# Substitutions in a minibinder against Ran guanine nucleotide release factor

The target is Ran guanine nucleotide release factor from Clupeocephala.

Target sequence: MSGAGGGAEQLHPPHPLFGGALSAVIPRSATDISELREIPDNQEVFAHAHTDQSLIVELVEYQGQVADQDSARYHFEDIAGSNKSLEPGAFEVTSVVALPKSDVSLSECSSAWTLTGTQCVSKFNEEARNTVTLHLGLFRLPQFSTEVLITFNDPQSISPDSSSAAAAGTHGVPWTVQDFQRLLQTLTLHNPGLFG

Starting binder, the first template: SLEELRREFWELAERSDEMMDRAVETRDEADIEELRRLVGETVYYRKWFVRNGAEPEGLRPFLRRRIRRIGRNRFLDDVRRESAAEFALR

Predicted complex (target, then binder):
């Protein structure tokens, strides 16, 4: 019974991560930064071809001392520290939501979380702060002493629409929260030997 | 040749392991910078081999050991995390 469906579209095949031990659907217009710059072994880094958005997938040590419902906040605050934003009030958590198991493909996780927040960063001796919206996905894998942390950096950007032809090179369809959620939903472990 | 690339990769991998030991011990900025460079090169080779269907024997066990070594040492993990955070602001 082969179906003659109305043109199914294969929009985003899963992209191999960490040598294919993991995979996920990466949004369109993504550049794998490892082809351009040096990146750490425990990261996969993608930048949007046209905006300042980026996605980072990290393998980090499981923080067993942190309760599941606090784990995404722990990592968000750790990132804020690394961004040289140590001032109180320079970061804010807006929401934390558990991902139901029905919404994820990484069935090996004990729990999964999303977080949205902001960080204000001063760069190049600037008086003005730059606001970045961060979306985190966190999958806890205590049996592997590992957490998978996904960061979507969404800095404030110039509007992509109503540009003339002369400004065509300044636009592109930005990644959305839905693109990020799709990545989280499709993240899949193929080789548990990745964790040793 | 492919054999030459594989040999270069394993030499680079050994040097990067030695530099990890050194950087952890010295905590010197020059050693940290050299570590970032060597690791970045091993990642470039690894991805090239995967992309071209030319994985050398032992590549996946090597990657697993490297990820775990970095994840189990807070100093090495902090060095890597700061690099990623700096890039994400760009």
């Amino acid at each position: 019974m082969s179906g003659a469906g109305g043109g199914a579209e294969q929009l985003h095949p899963p992209h191999p991560l960490f040598g294919g031990a993991l995979s996920a659907v990466i949004p369109r217009s993504a550049t794998d930064i490892s082809e351009l710059r040096e990146i750490p072994d425990n990261q996969e880094v993608f930048a949007h071809a046209h905006t300042d958005q980026s996605l980072i997938v990290e393998l980090v040590e499981y923080q067993g001392q942190v309760a599941d419902q606090d784990s995404a906040r722990y990592h968000f605050e750790d990132i804020a520290g690394s961004n040289k934003s140590l001032e109180p009030g320079a970061f804010e958590v807006t929401s934390v939501v558990a991902l139901p198991k029905s919404d994820v493909s990484l069935s090996e996780c004990s729990s999964a979380w999303t977080l949205t927040g902001t960080q204000c960063v001063s760069k190049f001796n600037e008086e003005a702060r730059n606001t970045v919206t961060l979306h985190l996905g966190l999958f806890r894998l205590p049996q592997f002493s590992t957490e998978v942390l996904i960061t979507f950096n969404d800095p404030q950007s110039i509007s992509p629409d109503s540009s003339s032809a002369a400004a065509a090179g300044t636009h592109g369809v930005p990644w959305t929260v839905q693109d990020f959620q799709r990545l989280l939903q499709t993240l899949t472990l193929h080789n548990p030997g990745l964790f040793g | 040749s492919l054999e030459e690339l594989r040999r270069e990769f394993w030499e680079l991998a050994e040097r990067s392991d030695e530099m990890m030991d050194r950087a952890v011990e010295t905590r010197d900025e020059a050693d940290i910078e050299e570590l970032r460079r060597l690791v970045g090169e091993t990642v470039y080779y690894r991805k090239w081999f995967v992309r071209n269907g030319a994985e050398p024997e032992g590549l996946r066990p090597f990657l697993r050991r490297r990820i775990r070594r970095i994840g189990r040492n807070r100093f090495l993990d902090d060095v890597r995390r700061e690099s990623a955070a700096e890039f994400a602001l760009r």

All structures and binding outcomes here are computed predictions, and none has been measured in an experiment.

## I67K

In the template, Ile67 on helix 3 rests against the target's Asn42 and Leu59. The I67K mutant is predicted to bind the target worse. It cannot be placed reliably on the target, so its contacts are unknown, but a charged amine probably suits the surface of Leu59 less well than a hydrocarbon does.

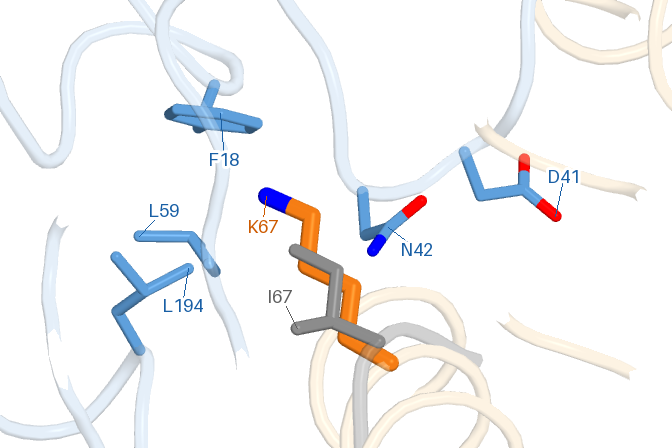
I67K laid onto the template's pose, with the old side chain gray, the new one orange, and target residues including Asn42 and Leu59 blue. Each close-up shows one of several predicted models, with close polar atoms joined by dashes; some don't hold up in repeat predictions, and the text doesn't count them.

## R46Y

The binder's Arg46, on helix 2, only grazes the target's Phe18, Gly19, Asp41 and Glu44. With R46Y, predicted binding weakens. No dependable bound arrangement emerges, though losing a positive charge near two acidic target residues is a plausible cost. The template keeps Arg46.

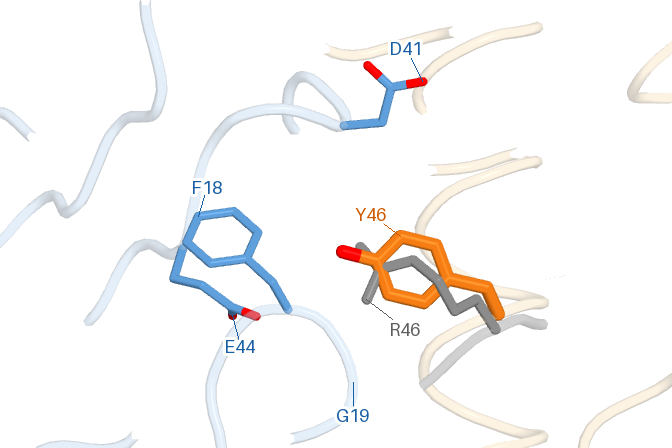
R46Y beside the target's Phe18, Gly19, Asp41 and Glu44.

## L63V+E82L

Leu63 on binder helix 3 lies against the target's Phe18, while Glu82, in a binder loop, has no consistent partner. The L63V+E82L mutant's affinity is estimated to be lower than the template's. Its position on the target is uncertain. Valine may be too short to reach Phe18, but the loop substitution could equally be responsible.

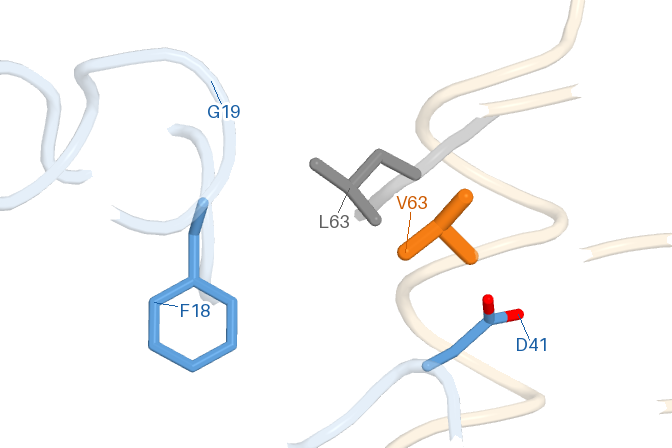
L63V with the target's Phe18, Gly19 and Asp41.

## R46M+I67L

This mutant replaces the binder's Arg46, near the target's Asp41 and Glu44, and its Ile67, which meets the target's Asn42 and Leu59. Following R46M+I67L, the binder is expected to bind more weakly. There is no trustworthy complex to inspect. Methionine, like tyrosine, removes the charge at position 46, although leucine's different branching may also matter.

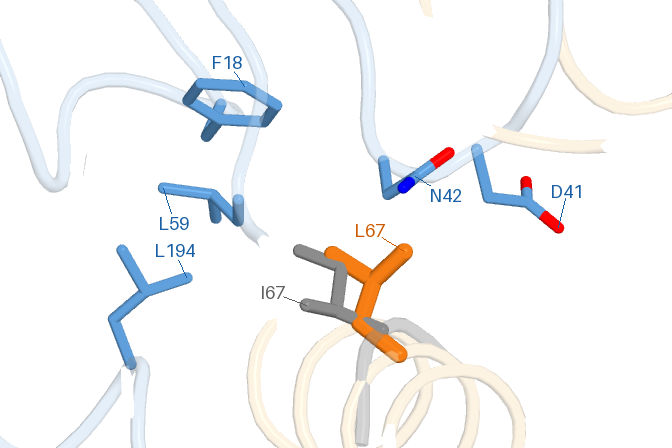
I67L overlaid on the template's pose, among the target's Asn42, Leu59 and Leu194.

## G71K

Gly71 on binder helix 3 has no side chain and just brushes the target's Glu61. In the prediction, G71K seems to enhance affinity greatly, and this mutant becomes the template.

Lys71 lies along the target's Leu59, Val60 and Thr146, forms a salt bridge with Glu61, and hydrogen bonds to Thr146 and the backbone of Ser145. The likely benefit is that lysine fills an empty site, its carbon chain providing packing and its amine reaching polar partners. Elsewhere, the binder's Arg46 gains a salt bridge to the target's Asp41.

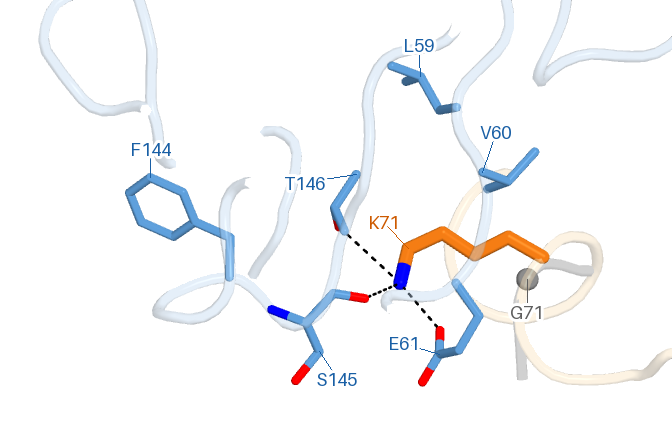
G71K with the target's Leu59, Val60, Glu61, Ser145 and Thr146.

## G40V+L89E

The binder's Gly40, on helix 2, skims the target's Glu38 and Ile39, and its Leu89, on helix 5, touches the target's Val121. The change is G40V+L89E, and the predicted effect is a far looser hold.

Val40 reaches the target's Glu38, but the binder's Val43 loses its contacts with the target's Pro40 and Asp41. Glu89 leaves Val121 and makes only glancing contact with the target's Lys123 and Ser164. Added bulk may displace helix 2, or glutamate may forfeit useful hydrophobic packing. Neither substitution is kept.

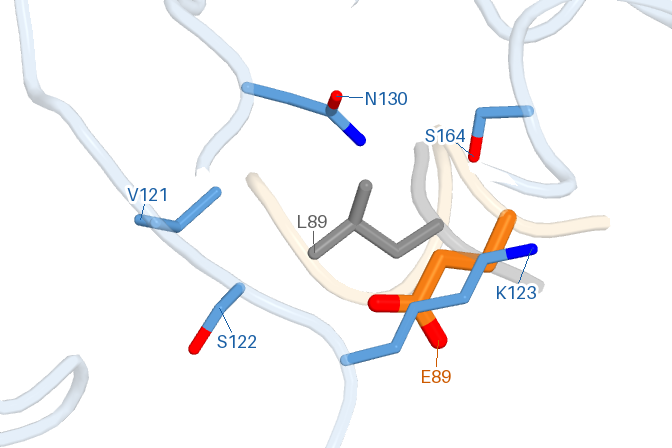
L89E near the target's Val121, Lys123 and Ser164.

## R60P+F87Y

Arg60 on binder helix 3 lightly touches the target's Gly19, and Phe87 on helix 5 nestles among the target's Ile33, Arg37 and Val45. The R60P+F87Y mutant is predicted to bind far worse. It has no reliable placement, which leaves two candidate explanations: proline may disrupt the helix, and tyrosine's hydroxyl may fit poorly in a largely nonpolar site.

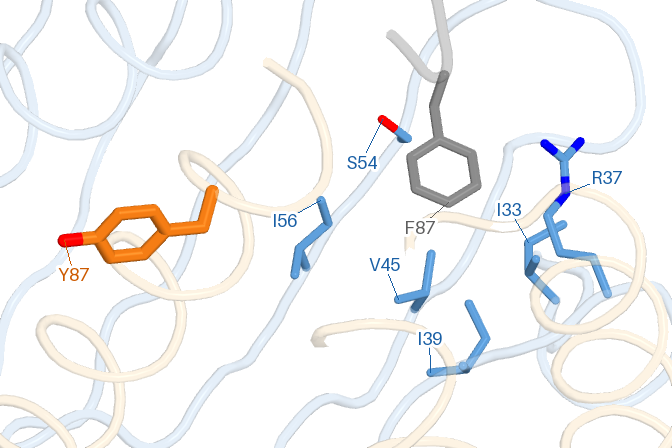
F87Y superimposed on the template's pose, with the target's Ile33, Arg37 and Val45.

## R66A

Arg66 on binder helix 3 both leans on the target's Asp41 and forms a salt bridge with it. With R66A, modelled binding weakens. Alanine still touches Asp41 but cannot pair with its charge, which suggests that the salt bridge is the valuable part of this contact. Arg66 stays.

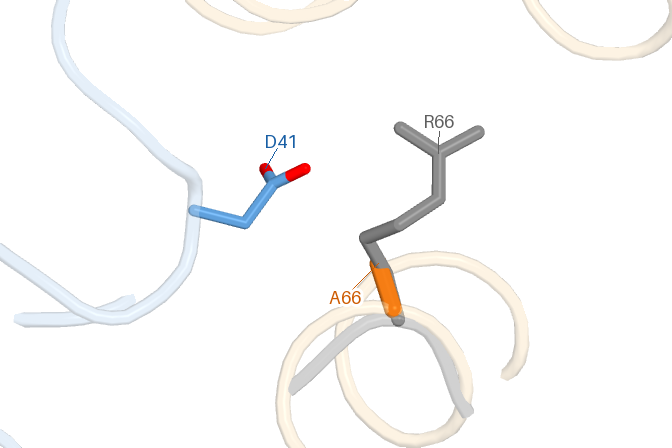
R66A next to the target's Asp41.

## R72N+A84I

The binder's Arg72, on helix 3, forms a salt bridge with the target's Glu61, and its Ala84, on helix 5, scarcely reaches the target's Ile56. The R72N+A84I mutant's affinity is estimated to be close to that of the template, which is retained.

Ile84 now packs against Ile56, but Asn72 hardly touches Glu61, and the binder's Lys71 also loses its salt bridge there. Better packing may offset the lost charge pairs, or neither may matter much.

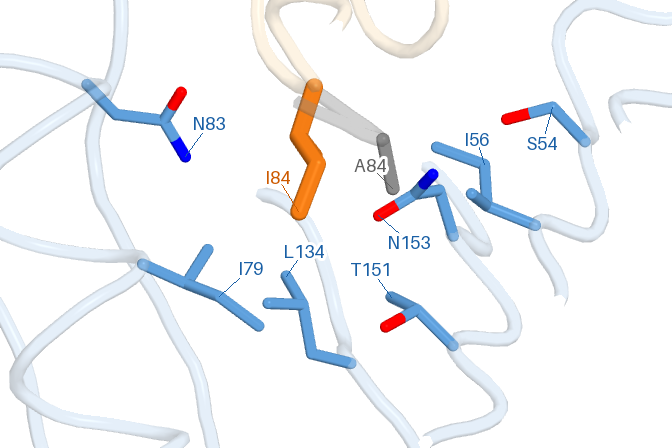
A84I with the target's Ile56, Ile79 and Asn153.

## Y44R+D77F

Tyr44 on binder helix 2 rests on the target's Glu35. Asp77 on binder helix 4 hydrogen bonds to the target's Asn42 and sits near its Glu58. Following Y44R+D77F, the binder is predicted to bind more strongly, and both substitutions enter the template.

Arg44 hydrogen bonds to the target's backbone at Ser34 and Arg37 and forms a salt bridge with Glu38. Phe77 contacts the target's Pro40 and removes a negative charge from beside Glu58. Both plausibly suit this acidic surface, so neither can take sole credit.

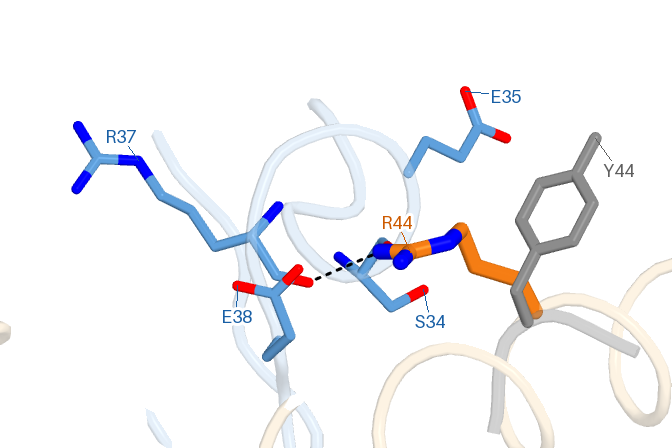
Y44R with the target's Ser34, Glu35, Arg37 and Glu38.

## K47H+R80L

Lys47 on binder helix 2 makes salt bridges with the target's Asp32 and Glu44, while Arg80 on helix 4 has no lasting target contact. As modelled, K47H+R80L seems to enhance affinity, and the pair is carried forward.

His47 hydrogen bonds to the target's Asp32, Ser34 and Glu44, and Leu80 settles against the target's Pro40. The binder's Arg46 also switches its salt bridge from the target's Asp41 to Glu44. The gain could come from histidine's fit in this polar cluster, from leucine covering the proline ring, or from both.

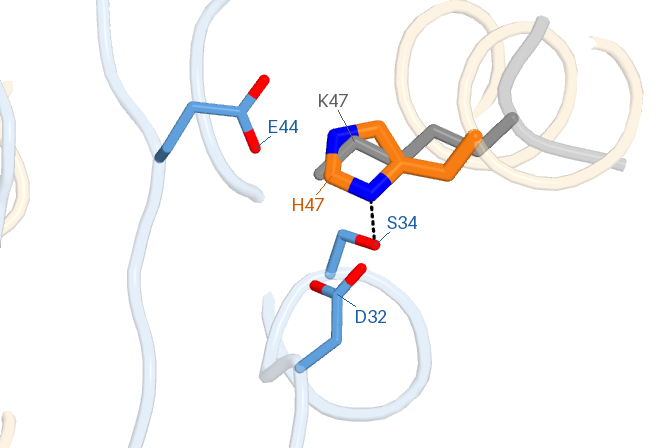
K47H among the target's Asp32, Ser34 and Glu44.

## I67V+F77R

In this template, the binder's Ile67 touches the target's Asp41, Asn42, Leu59 and Leu194, and its Phe77 now lies on the target's Val60. The change is I67V+F77R, and the computed hold is neither tighter nor looser, so the template stands.

The smaller Val67 retains Asn42 and Leu59, while Arg77 forms a salt bridge with the target's Asp78. Valine shares isoleucine's branching near the backbone, which may preserve the essential fit, although Arg77 could be masking a loss.

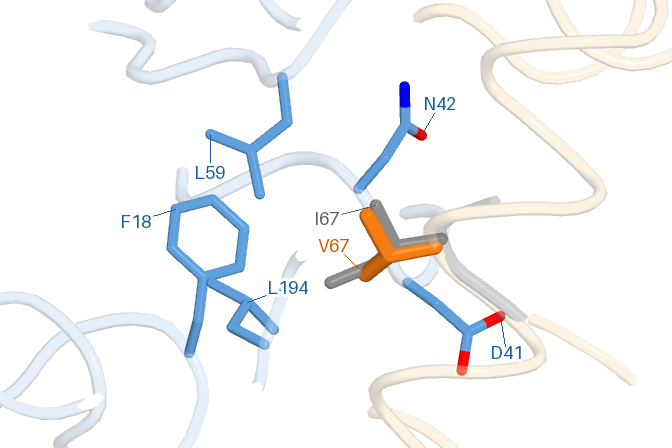
I67V with the target's Asp41, Asn42, Leu59 and Leu194.

## E82D+E86Q

The binder's loop residue Glu82 now forms a salt bridge with the target's Arg37, touches Ile39 and Val45, and makes a backbone hydrogen bond to Gln43. Glu86 on binder helix 5 makes a backbone hydrogen bond to Arg37. The E82D+E86Q mutant is predicted to bind about as well as the template and is not adopted.

Asp82 keeps all of glutamate's partners except Val45, as might be expected of a shorter acid. Gln86 makes no regular contact, so the bond at that position appears dispensable.

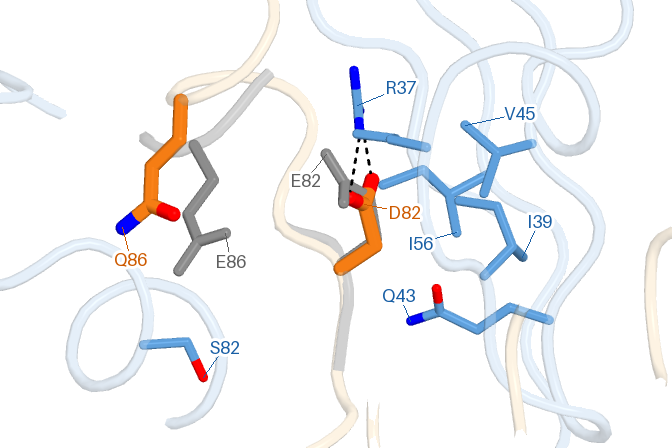
E82D+E86Q with the target's Arg37, Ile39, Gln43 and Val45.

## E82S+L89R

Here the binder's Glu82, paired with the target's Arg37, is replaced along with its Leu89, which now rests on the target's Lys123. With E82S+L89R, predicted binding holds steady, and the template is unchanged.

Ser82 gives up the salt bridge but keeps the backbone bond to the target's Gln43 and adds a side-chain hydrogen bond to it. Arg89 lies against the target's Phe124. These new contacts may make up for the old ones.

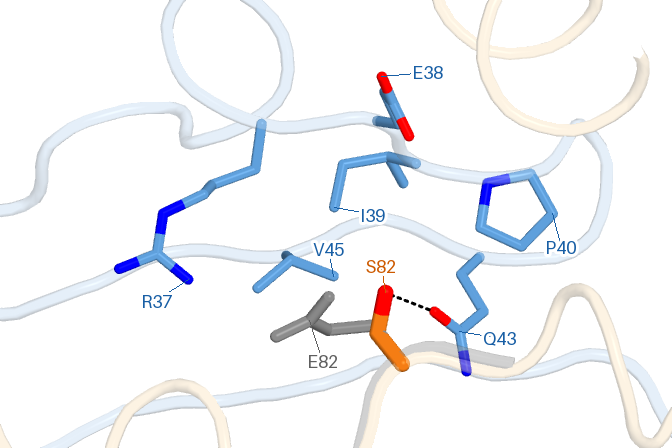
E82S near the target's Arg37, Ile39 and Gln43.

## R72K+F77R

The binder's Arg72 packs and pairs with the target's Glu61, and its Phe77 contacts the target's Val60. The R72K+F77R mutant's estimated affinity is similar to the template's, and neither substitution is taken up.

Lys72 preserves the salt bridge, and Arg77 again pairs with the target's Asp78. Position 77 appears to accept either an aromatic or a basic residue, hinting that any benefit of D77F lies in removing the acid.

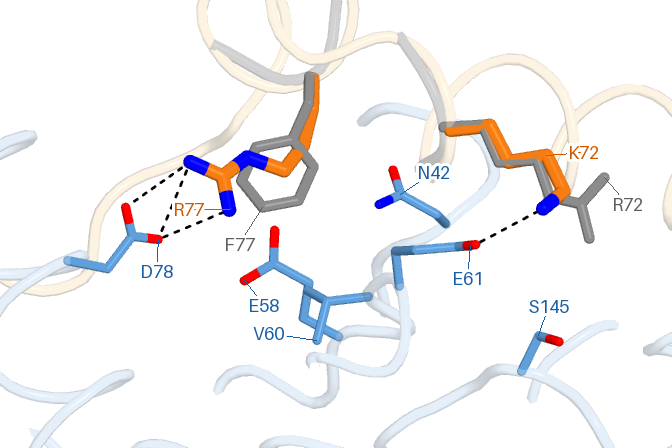
R72K+F77R with the target's Glu58, Val60, Glu61 and Asp78.

## V39R

Val39 on binder helix 2 sits against the target's Pro40. Following V39R, the binder is expected to bind far more weakly.

Arg39 forms a salt bridge with the target's Glu38, but the binder's Val43 loses the target's Pro40 and Asp41, and its Arg44 loses the hydrogen bond to the target's Ser34 backbone. The long, charged side chain probably unsettles the close fit of helix 2, costing more than the new charge pair returns.

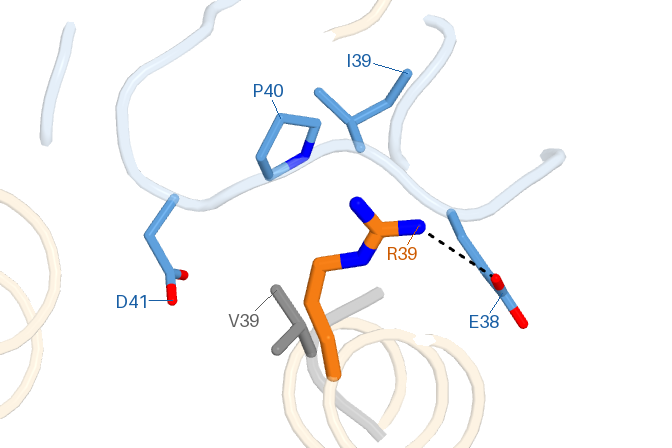
V39R with the target's Glu38, Ile39, Pro40 and Asp41.

## G71K+Y44R+D77F+K47H+R80L

The best design in the series carries these five substitutions and is predicted to bind far better than the starting binder, with a confidently modelled interface.

Final sequence: SLEELRREFWELAERSDEMMDRAVETRDEADIEELRRLVGETVRYRHWFVRNGAEPEGLRPFLRRRIRRIKRNRFLFDVLRESAAEFALR

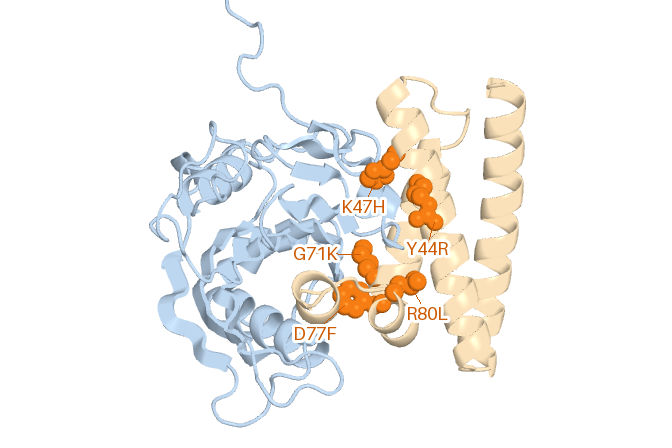
The final complex, with the target pale blue, the binder pale orange, and side chains that differ from the start as orange spheres.

## What this target wants from a binder

The predictions favor positive side chains facing the target's acidic surface, provided they also fit it. The clearest case is the binder's Lys71, which combines packing on the target's Leu59 and Val60 with polar contacts at its tip. Arginine is favored at binder position 66, opposite the target's Asp41, and probably at 46. The binder's Arg44 with Phe77, and His47 with Leu80, are favored as pairs, each adding hydrogen bonds around the target's Ser34 and nonpolar contact from helix 4.

Hydrophobic packing appears to carry much of the remaining interface. The binder's Val39 and Val43 cover the target's Pro40, its Leu63 meets Phe18, its Ile67 meets Leu59, and its Phe87 meets Ile33. Binder positions 72, 77, 82 and 86 look more permissive, though they are only varied in pairs.

The predictions argue against long, charged residues at binder positions 39 and 67, and against removing the positive charge at 46 or 66. L63V+E82L, G40V+L89E and R60P+F87Y are also best avoided, although the responsible member of each pair is unknown. A new salt bridge is unlikely to help if it disturbs the packing around it.